# A nanobody against a DUF6265 family protein

The binder covers a stretch of β-strands and adjoining loops on its target, a bacterial DUF6265 family protein. This surface mixes aromatic and aliphatic side chains with glutamates and exposed backbone. All structures and binding effects here are evaluated in silico, not measured.

Target sequence: MQGSWHGEAFGGQIQEVWTPPLGDSMMCAFKLVVNNKVQFYELCQIREENGTLVLRLKHFNGDLKSWETKDETVDFPLVKLEENKVYFDGFTIEKAADDKLNMYVVISEAGKKEEMTFNYTRTID

Starting nanobody (VHH) sequence: QLQLVESGGGLVQAGGSMRLSCAASRNVGFIYAGWHRQAPGKQRELVAKIIVVVTNYADSVKGRFTISRDNTKNTVYLQMNSLKVEDTAVYYCAATVRASSESYWGQGTQVTVSS

Folding the sequences together gives this model.
Amino acid sequence: MQGSWHGEAFGGQIQEVWTPPLGDSMMCAFKLVVNNKVQFYELCQIREENGTLVLRLKHFNGDLKSWETKDETVDFPLVKLEENKVYFDGFTIEKAADDKLNMYVVISEAGKKEEMTFNYTRTID
Amino acid sequence: QLQLVESGGGLVQAGGSMRLSCAASRNVGFIYAGWHRQAPGKQRELVAKIIVVVTNYADSVKGRFTISRDNTKNTVYLQMNSLKVEDTAVYYCAATVRASSESYWGQGTQVTVSS
Repeated sequence: MQGSWHGEAFGGQIQEVWTPPLGDSMMCAFKLVVNNKVQFYELCQIREENGTLVLRLKHFNGDLKSWETKDETVDFPLVKLEENKVYFDGFTIEKAADDKLNMYVVISEAGKKEEMTFNYTRTID
Repeated sequence: QLQLVESGGGLVQAGGSMRLSCAASRNVGFIYAGWHRQAPGKQRELVAKIIVVVTNYADSVKGRFTISRDNTKNTVYLQMNSLKVEDTAVYYCAATVRASSESYWGQGTQVTVSS
């Protein structure tokens, strides 16, 4: 999933960039833009820890003020690996084709869980 | 510990307007924020919600109420216009800051609409 990706969500545009693996980690940057205004960024990693993987992220406003405090992260531990799917707890990543990447994210709405889908196409640089 | 504090409630005459505020104790960047209300003897019901930037409203308030947020103030608002007596209720703010975390609730603020 290394490379640049773009798609649409929430009536806006999404962009995501993944670095190659280095140091048992891949990092990612995410951006949502709606009505030509950045709504938020994420800084993400998939990291090898204790014989397993974890997807870890923080959210930032468009001015980079963080949502989480300095020591707080949002963590999604690995649940299952398949050839073209990685299941983290509440966050699933699917490689649907060489140029298609899907993400499935669980969001809690006042105690009720909902799943949201983000469909990406590879951006050619 | 995240805390949500509602304010802005009180007594208002029918046809009037009121704005409720829900302030978070720290910057949490709401993925989900919602306003719910509970009238005496009734179940708590969703009034308005915002998921990132997408808003939804209960049919009973559509066109009269507007949910918004100000990320620089960690605050979610409910603008209530053309208030009716049936809008009388305790209004609660709810928010979620991560996909798997519990929802956080405020203590509630009373809105009373007199005829």

Numbering is sequential along each chain and follows no antibody scheme. At the start, the binder's first recognition loop, CDR1, reaches from the target loop around Trp67 to target Glu109 and Ala110. CDR2 covers target Phe10, Phe40 and Met116, while CDR3 meets target Val74, Phe76 and the segment from Ser108 to Gly111. Each candidate is built on and compared with the template, the best design so far.

## CDR2 and CDR3 against the strands

Candidate 1 combines V52M in CDR2 with T96I in CDR3. Set against the starting template, it is predicted to bind far more weakly. Binder Val52 rests on target Phe10 and Phe40, and binder Thr96 lies against target Ser108, hydrogen-bonding to its backbone. Isoleucine lacks threonine's hydroxyl, a plausible cost. However, the candidate cannot be placed reliably on the target, so its contacts are unknown, and either substitution could be responsible.

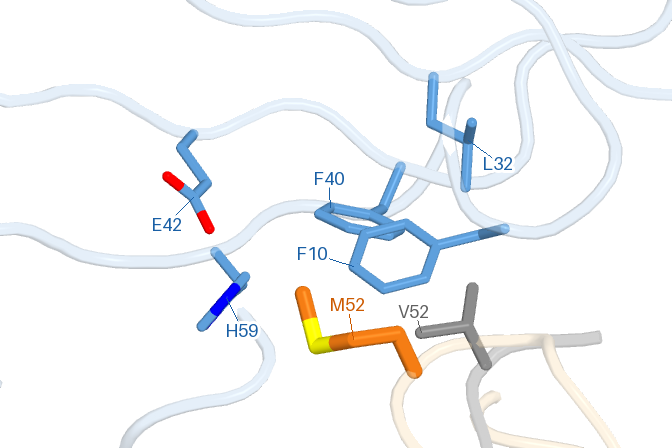
V52M beside target Phe10, Phe40 and His59, with the old side chain in gray, the new one in orange and target residues in blue. Here and below, any dashes link polar atoms that lie close in one sampled model; a bond that most other predictions lack is treated as absent in the text.

Candidate 2 carries R98S and S101N, both in CDR3. Relative to the template, they make the nanobody a better predicted binder. Binder Arg98 leans on target Val74, whereas the small Ser98 hydrogen-bonds to target Glu68. Binder Ser101 only grazes target Ser108, but the longer Asn101 bonds to the backbone of target Val106 and Ser108 and sits against Ile107. An amide both donates and accepts hydrogen bonds, which may suit this exposed strand, though the credit belongs to the pair. Both enter the template.

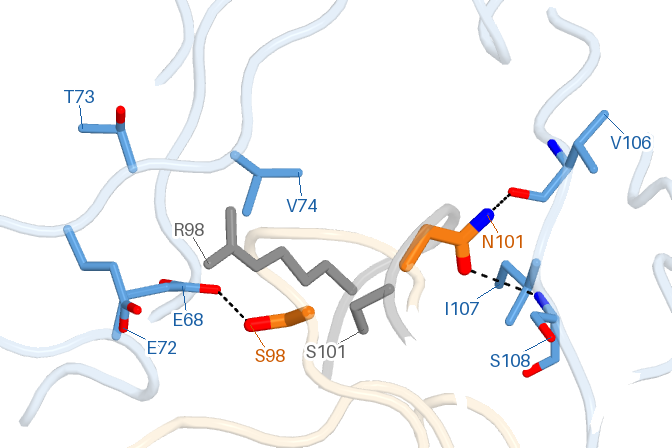
R98S and S101N with target Glu68, Val74 and Val106 to Ser108.

## The target loop around Glu72

Candidate 3 introduces N27Y in CDR1, and the predicted effect on binding is neutral. In the current template, binder Asn27 only brushes target Thr69, and the larger tyrosine does no more. The salt bridge from binder Arg26 to target Glu72 disappears without evident cost. The template keeps Asn27.

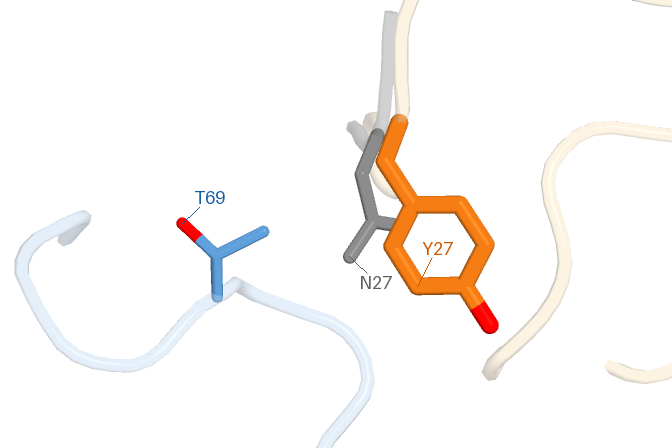
N27Y beside target Thr69.

Candidate 4 puts R26F into CDR1. If it is introduced, binding is expected to stay about the same. Phenylalanine gives up the salt bridge to target Glu72 and finds no lasting contact in return. The bridge may be worth little, as is common for charge pairs exposed to water. The template is unchanged.

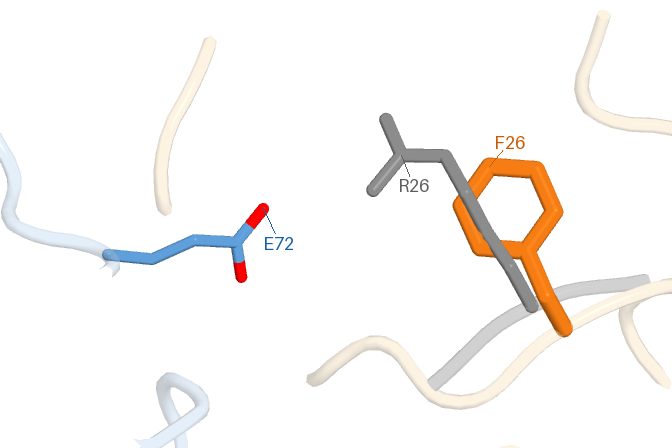
R26F with target Glu72.

Candidate 5 is A99N in CDR3, and the prediction against this target is unfavorable. Binder Ala99 nestles against target Glu72, and asparagine turns that contact into a hydrogen bond. Elsewhere, binder Val53 shifts from target Phe40 to Gln39, and binder Ala94 leaves target Ala110. The new bond may not repay this disturbed packing, and Ala99 stays.

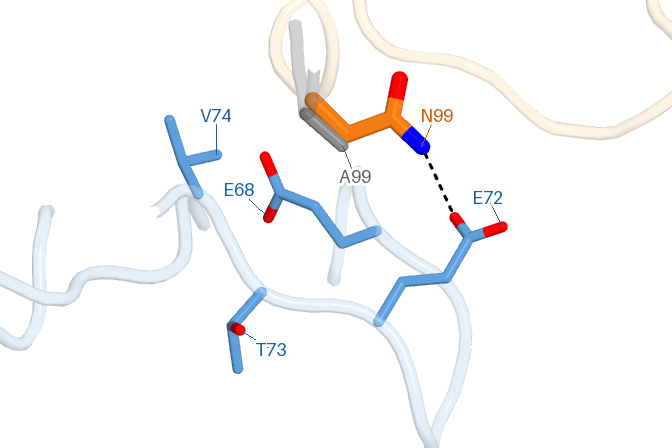
A99N among target Glu68, Glu72, Thr73 and Val74.

Candidate 6, the R26N variant, is predicted to bind about as well as the template. The short, neutral asparagine loses the bridge to target Glu72 and makes no stable contact. Polar and aromatic replacements give the same result, suggesting that this CDR1 position contributes little. Arg26 is retained.

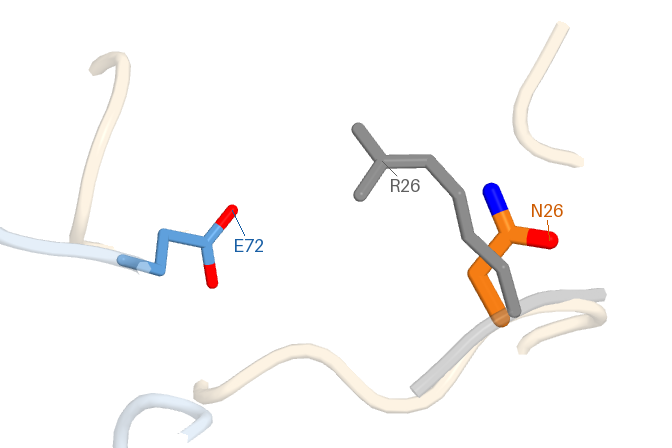
R26N with target Glu72.

Candidate 7 pairs R26Y with V28W in CDR1, making the nanobody a poorer predicted binder than the template. Binder Tyr26 drops the bridge to target Glu72. Binder Val28 has no persistent contact, and Trp28 merely skims target Trp67 and Glu72. Some contacts appear elsewhere, but binder Val53 leaves target Phe40, and the binder's framework residues Asn71 and Thr72 leave target Trp67 and Lys65. Because other substitutions at binder position 26 are neutral, the bulky tryptophan is the likelier cause, although it is not tested alone. Neither is kept.

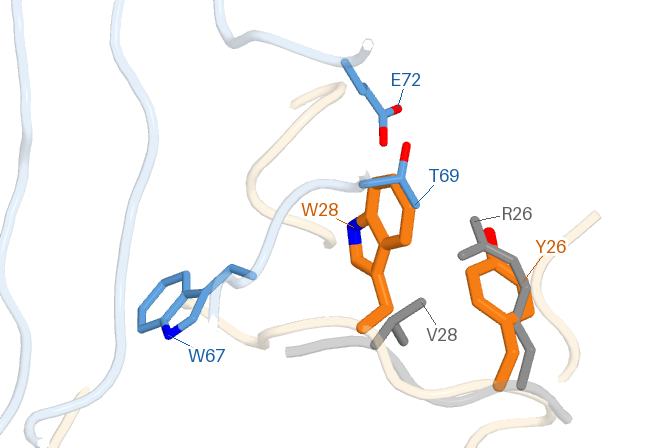
R26Y and V28W near target Trp67, Thr69 and Glu72, with the old binder laid onto the new pose.

## CDR3 along the strand around Ile107

Candidate 8 brings N101S and S103T into CDR3, with a detrimental effect on computed binding. Binder Ser101 has a backbone hydrogen bond to target Ser108 but lacks asparagine's reach to Val106 and Ile107. Binder Thr103 still meets target Ala110 and Gly111, trading serine's bond to target Ser108 for one to the Ala110 backbone. The framework contacts with target Trp67 and Lys65 also lapse. A looser hold on the strand would fit candidate 2, but neither candidate isolates binder position 101. The template stands.

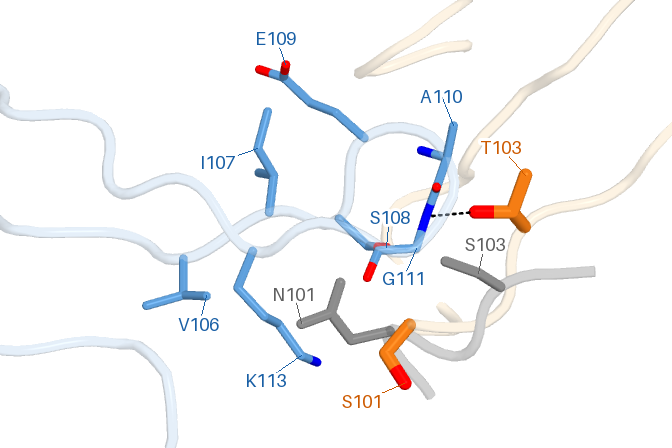
N101S and S103T along target Val106 to Gly111.

Candidate 9 has S98G and A99P in CDR3. If they are introduced, binding is expected to weaken. Binder Gly98 loses serine's hydrogen bond to target Glu68 and hardly reaches His59. Where binder Ala99 meets target Glu72, Pro99 lies against target His59, Phe76 and Val105. Glycine frees the backbone and proline restricts it, so together they may reshape the loop at a cost that outweighs the new packing. Both are dropped.

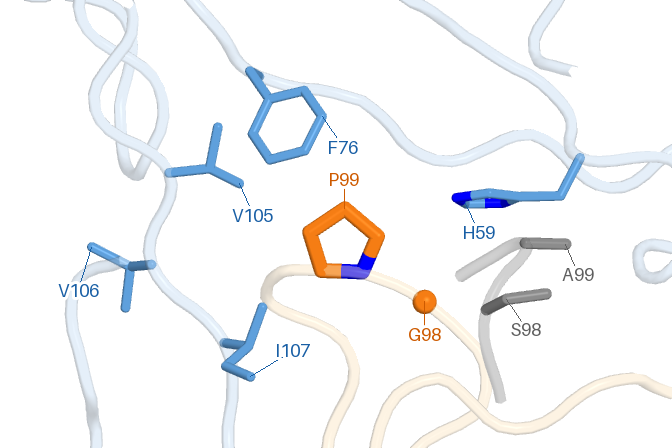
S98G and A99P near target His59, Phe76 and Val105, with the old binder laid onto the new pose.

## Around target Trp67 and the neighboring strands

Candidate 10 is G29A in CDR1, and the prediction against this target is favorable. Binder Gly29 scarcely meets target Trp67, whereas alanine settles against both Trp67 and Glu68. Its methyl group probably fills a small gap and may also steady the loop. The gain comes despite loss of the salt bridge between binder Arg26 and target Glu72. Ala29 joins the template.

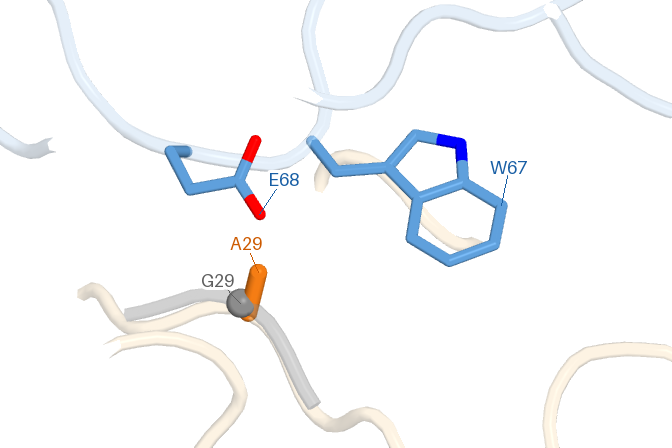
G29A beside target Trp67 and Glu68.

Candidate 11 combines I51R in CDR2 with N101W in CDR3. Versus the template, its predicted binding is far weaker. Binder Arg51 keeps isoleucine's contacts with target Glu109 and Met116 and adds a salt bridge to Glu109. Binder Trp101 covers target Val74, Phe76 and Ile107 but forfeits asparagine's bonds to the strand backbone. Binder Thr96 also loses its packing against target Ser108. The added charge and bulk seem a poor exchange for a close polar fit, and neither substitution is kept.

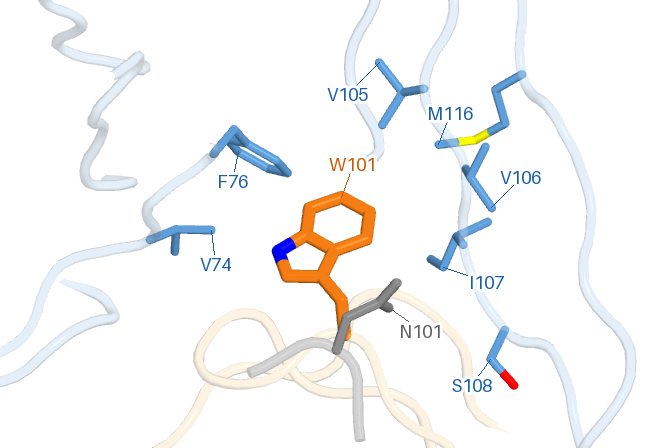
N101W among target Val74, Phe76, Val106, Ile107 and Ser108.

Candidate 12 carries N27D in CDR1 and T96I in CDR3, which make the nanobody a far poorer predicted binder. In the template, binder Asn27 now rests on target Thr69, and binder Thr96 bonds to the backbone of target Ser108. No trustworthy arrangement emerges for the candidate, so there are no new contacts to explain the result. T96I is shared with candidate 1 and is the natural suspect, although aspartate also brings negative charge toward an acidic loop. The template is unchanged.

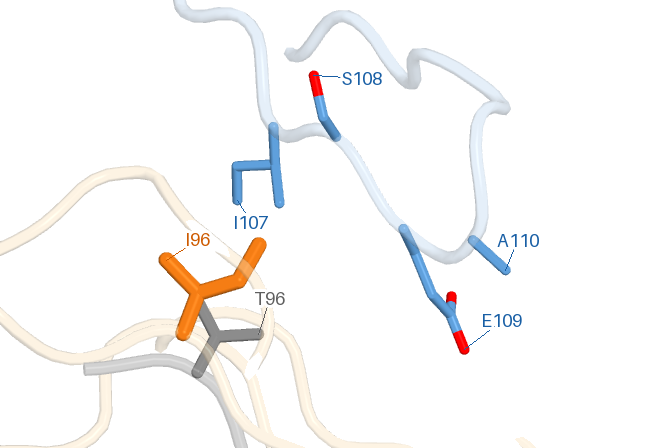
T96I beside target Ile107 to Ala110.

Candidate 13 joins F30R in CDR1 to A99P in CDR3, and the modelled effect on binding is strongly detrimental. Binder Phe30 only grazes target Trp67, and Arg30 finds no steady partner. Binder Pro99 keeps alanine's contact with target Glu72 and adds Val74. These local changes do not explain so large a drop. Altered loop shape might, since binder Asn27, Val53 and Asn71 lose their contacts with target Thr69, Phe40 and Trp67, respectively. Both substitutions are discarded.

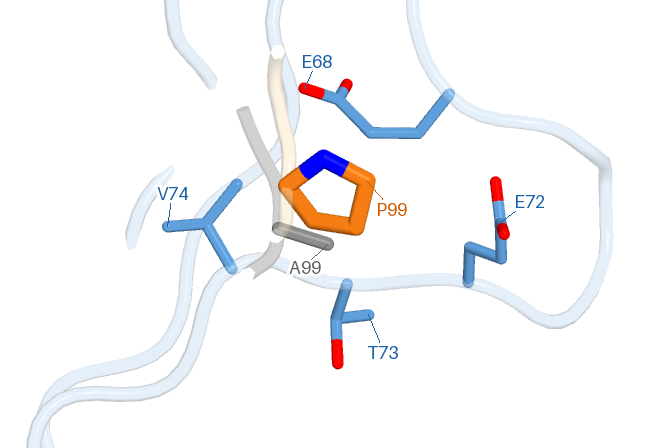
A99P with target Glu68, Glu72, Thr73 and Val74.

## The aromatic patch and target Glu109

Candidate 14 has Y32W in CDR1 and V52Y in CDR2. If they are introduced, binding is expected to improve. Binder Trp32 preserves tyrosine's packing against target Glu109 and Ala110 and adds a hydrogen bond to Glu109. Binder Tyr52 covers target Phe10 and Phe40 as valine does, then extends to His59 and Met116. Binder Ile31 also gains target His59, while binder Ile51 leaves target Glu109. The larger side chains appear to extend an existing fit, though their separate contributions are unknown. Both enter the template.

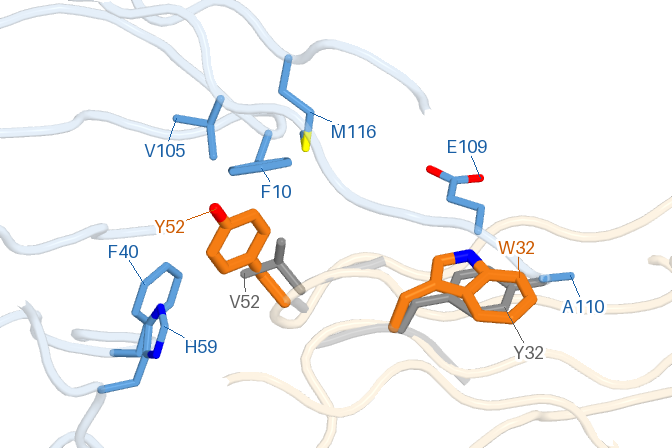
Y32W and V52Y with target Phe10, Phe40, His59, Glu109, Ala110 and Met116.

Candidate 15 is W32K in CDR1 with T96S in CDR3, and the prediction is strongly unfavorable. In the template, binder Trp32 engages target Glu109 and Ala110, and binder Thr96 holds target Ser108. Lysine could in principle pair with glutamate but lacks the broad ring, while serine keeps the hydroxyl and loses a methyl group. Lost packing is therefore plausible, but the candidate's placement is too uncertain to show it. Neither is adopted.

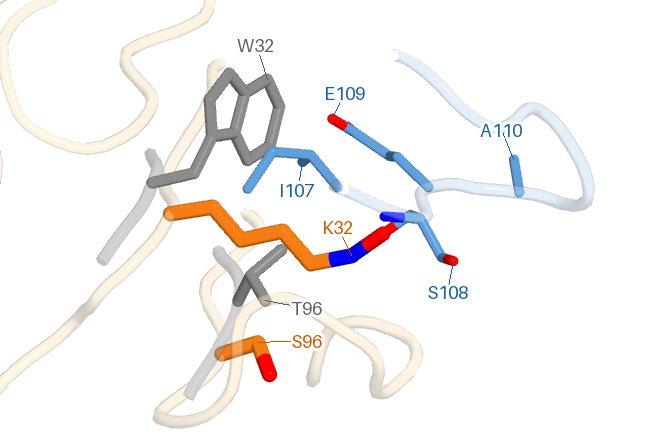
W32K and T96S beside target Ile107 to Ala110.

Candidate 16 combines I51Y in CDR2 with S98T in CDR3. Compared with the template, it is predicted to bind far more weakly. Binder Tyr51 retains isoleucine's contacts with target Ile107 and Met116 and adds Phe10, while binder Thr98 retains serine's bond to target Glu68. The losses lie nearby, as binder Ala29, Ile31 and Val53 part from target Glu68, His59 and Phe40, respectively. Extra bulk at either substituted site may displace these neighbors. The template keeps Ile51 and Ser98.

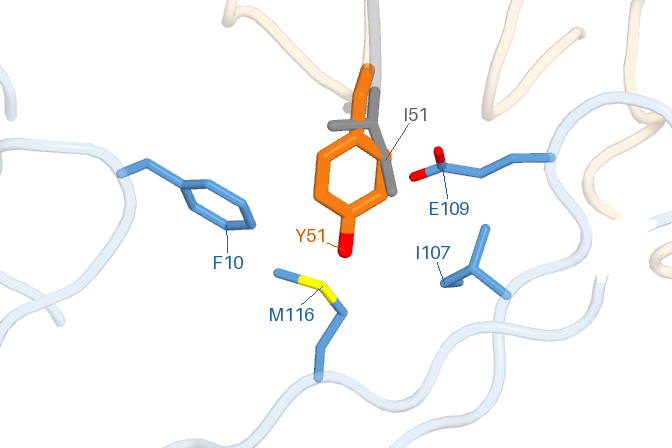
I51Y among target Phe10, Ile107, Glu109 and Met116.

## The whole interface

The best design is candidate 14, which carries G29A, Y32W, V52Y, R98S and S101N. It is predicted to bind far better than the starting nanobody, and its interface is modelled with confidence.

Final sequence: QLQLVESGGGLVQAGGSMRLSCAASRNVAFIWAGWHRQAPGKQRELVAKIIYVVTNYADSVKGRFTISRDNTKNTVYLQMNSLKVEDTAVYYCAATVSASNESYWGQGTQVTVSS

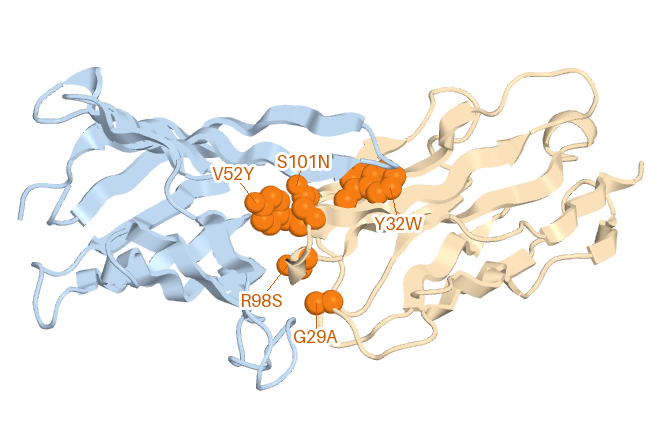
The final complex, with the target in pale blue, the binder in pale orange and the side chains that differ from the start as orange spheres.

The predictions favor a binder that covers the target's hydrophobic patch closely. Binder Tyr52 spreads an aromatic ring across target Phe10, Phe40, His59 and Met116, supported by the binder's aliphatic Ile31, Ile51, Val53 and Val54. Target Glu109 takes a hydrogen bond from binder Trp32 and a salt bridge from binder Lys49. Beside target Trp67, a small alanine at binder position 29 gives the only gain traced to a single substitution.

In CDR3, the predictions favor compact polar side chains. Binder Thr96, Asn101 and Ser103 bond to the target backbone between Val106 and Gly111, and binder Ser98 bonds to target Glu68. Binder position 99 fares best as alanine, while the single substitutions at 26 and 27 make little difference.

The predictions disfavor asparagine at binder position 99. They also disfavor designs that replace Thr96 or Asn101, add bulk at 28 or 51, put positive charge at 30 or 32, or place proline at 99, though each of those cautions rests on paired substitutions. On this surface, an added contact tends not to pay when the backbone hydrogen bonds or the neighboring packing are lost with it.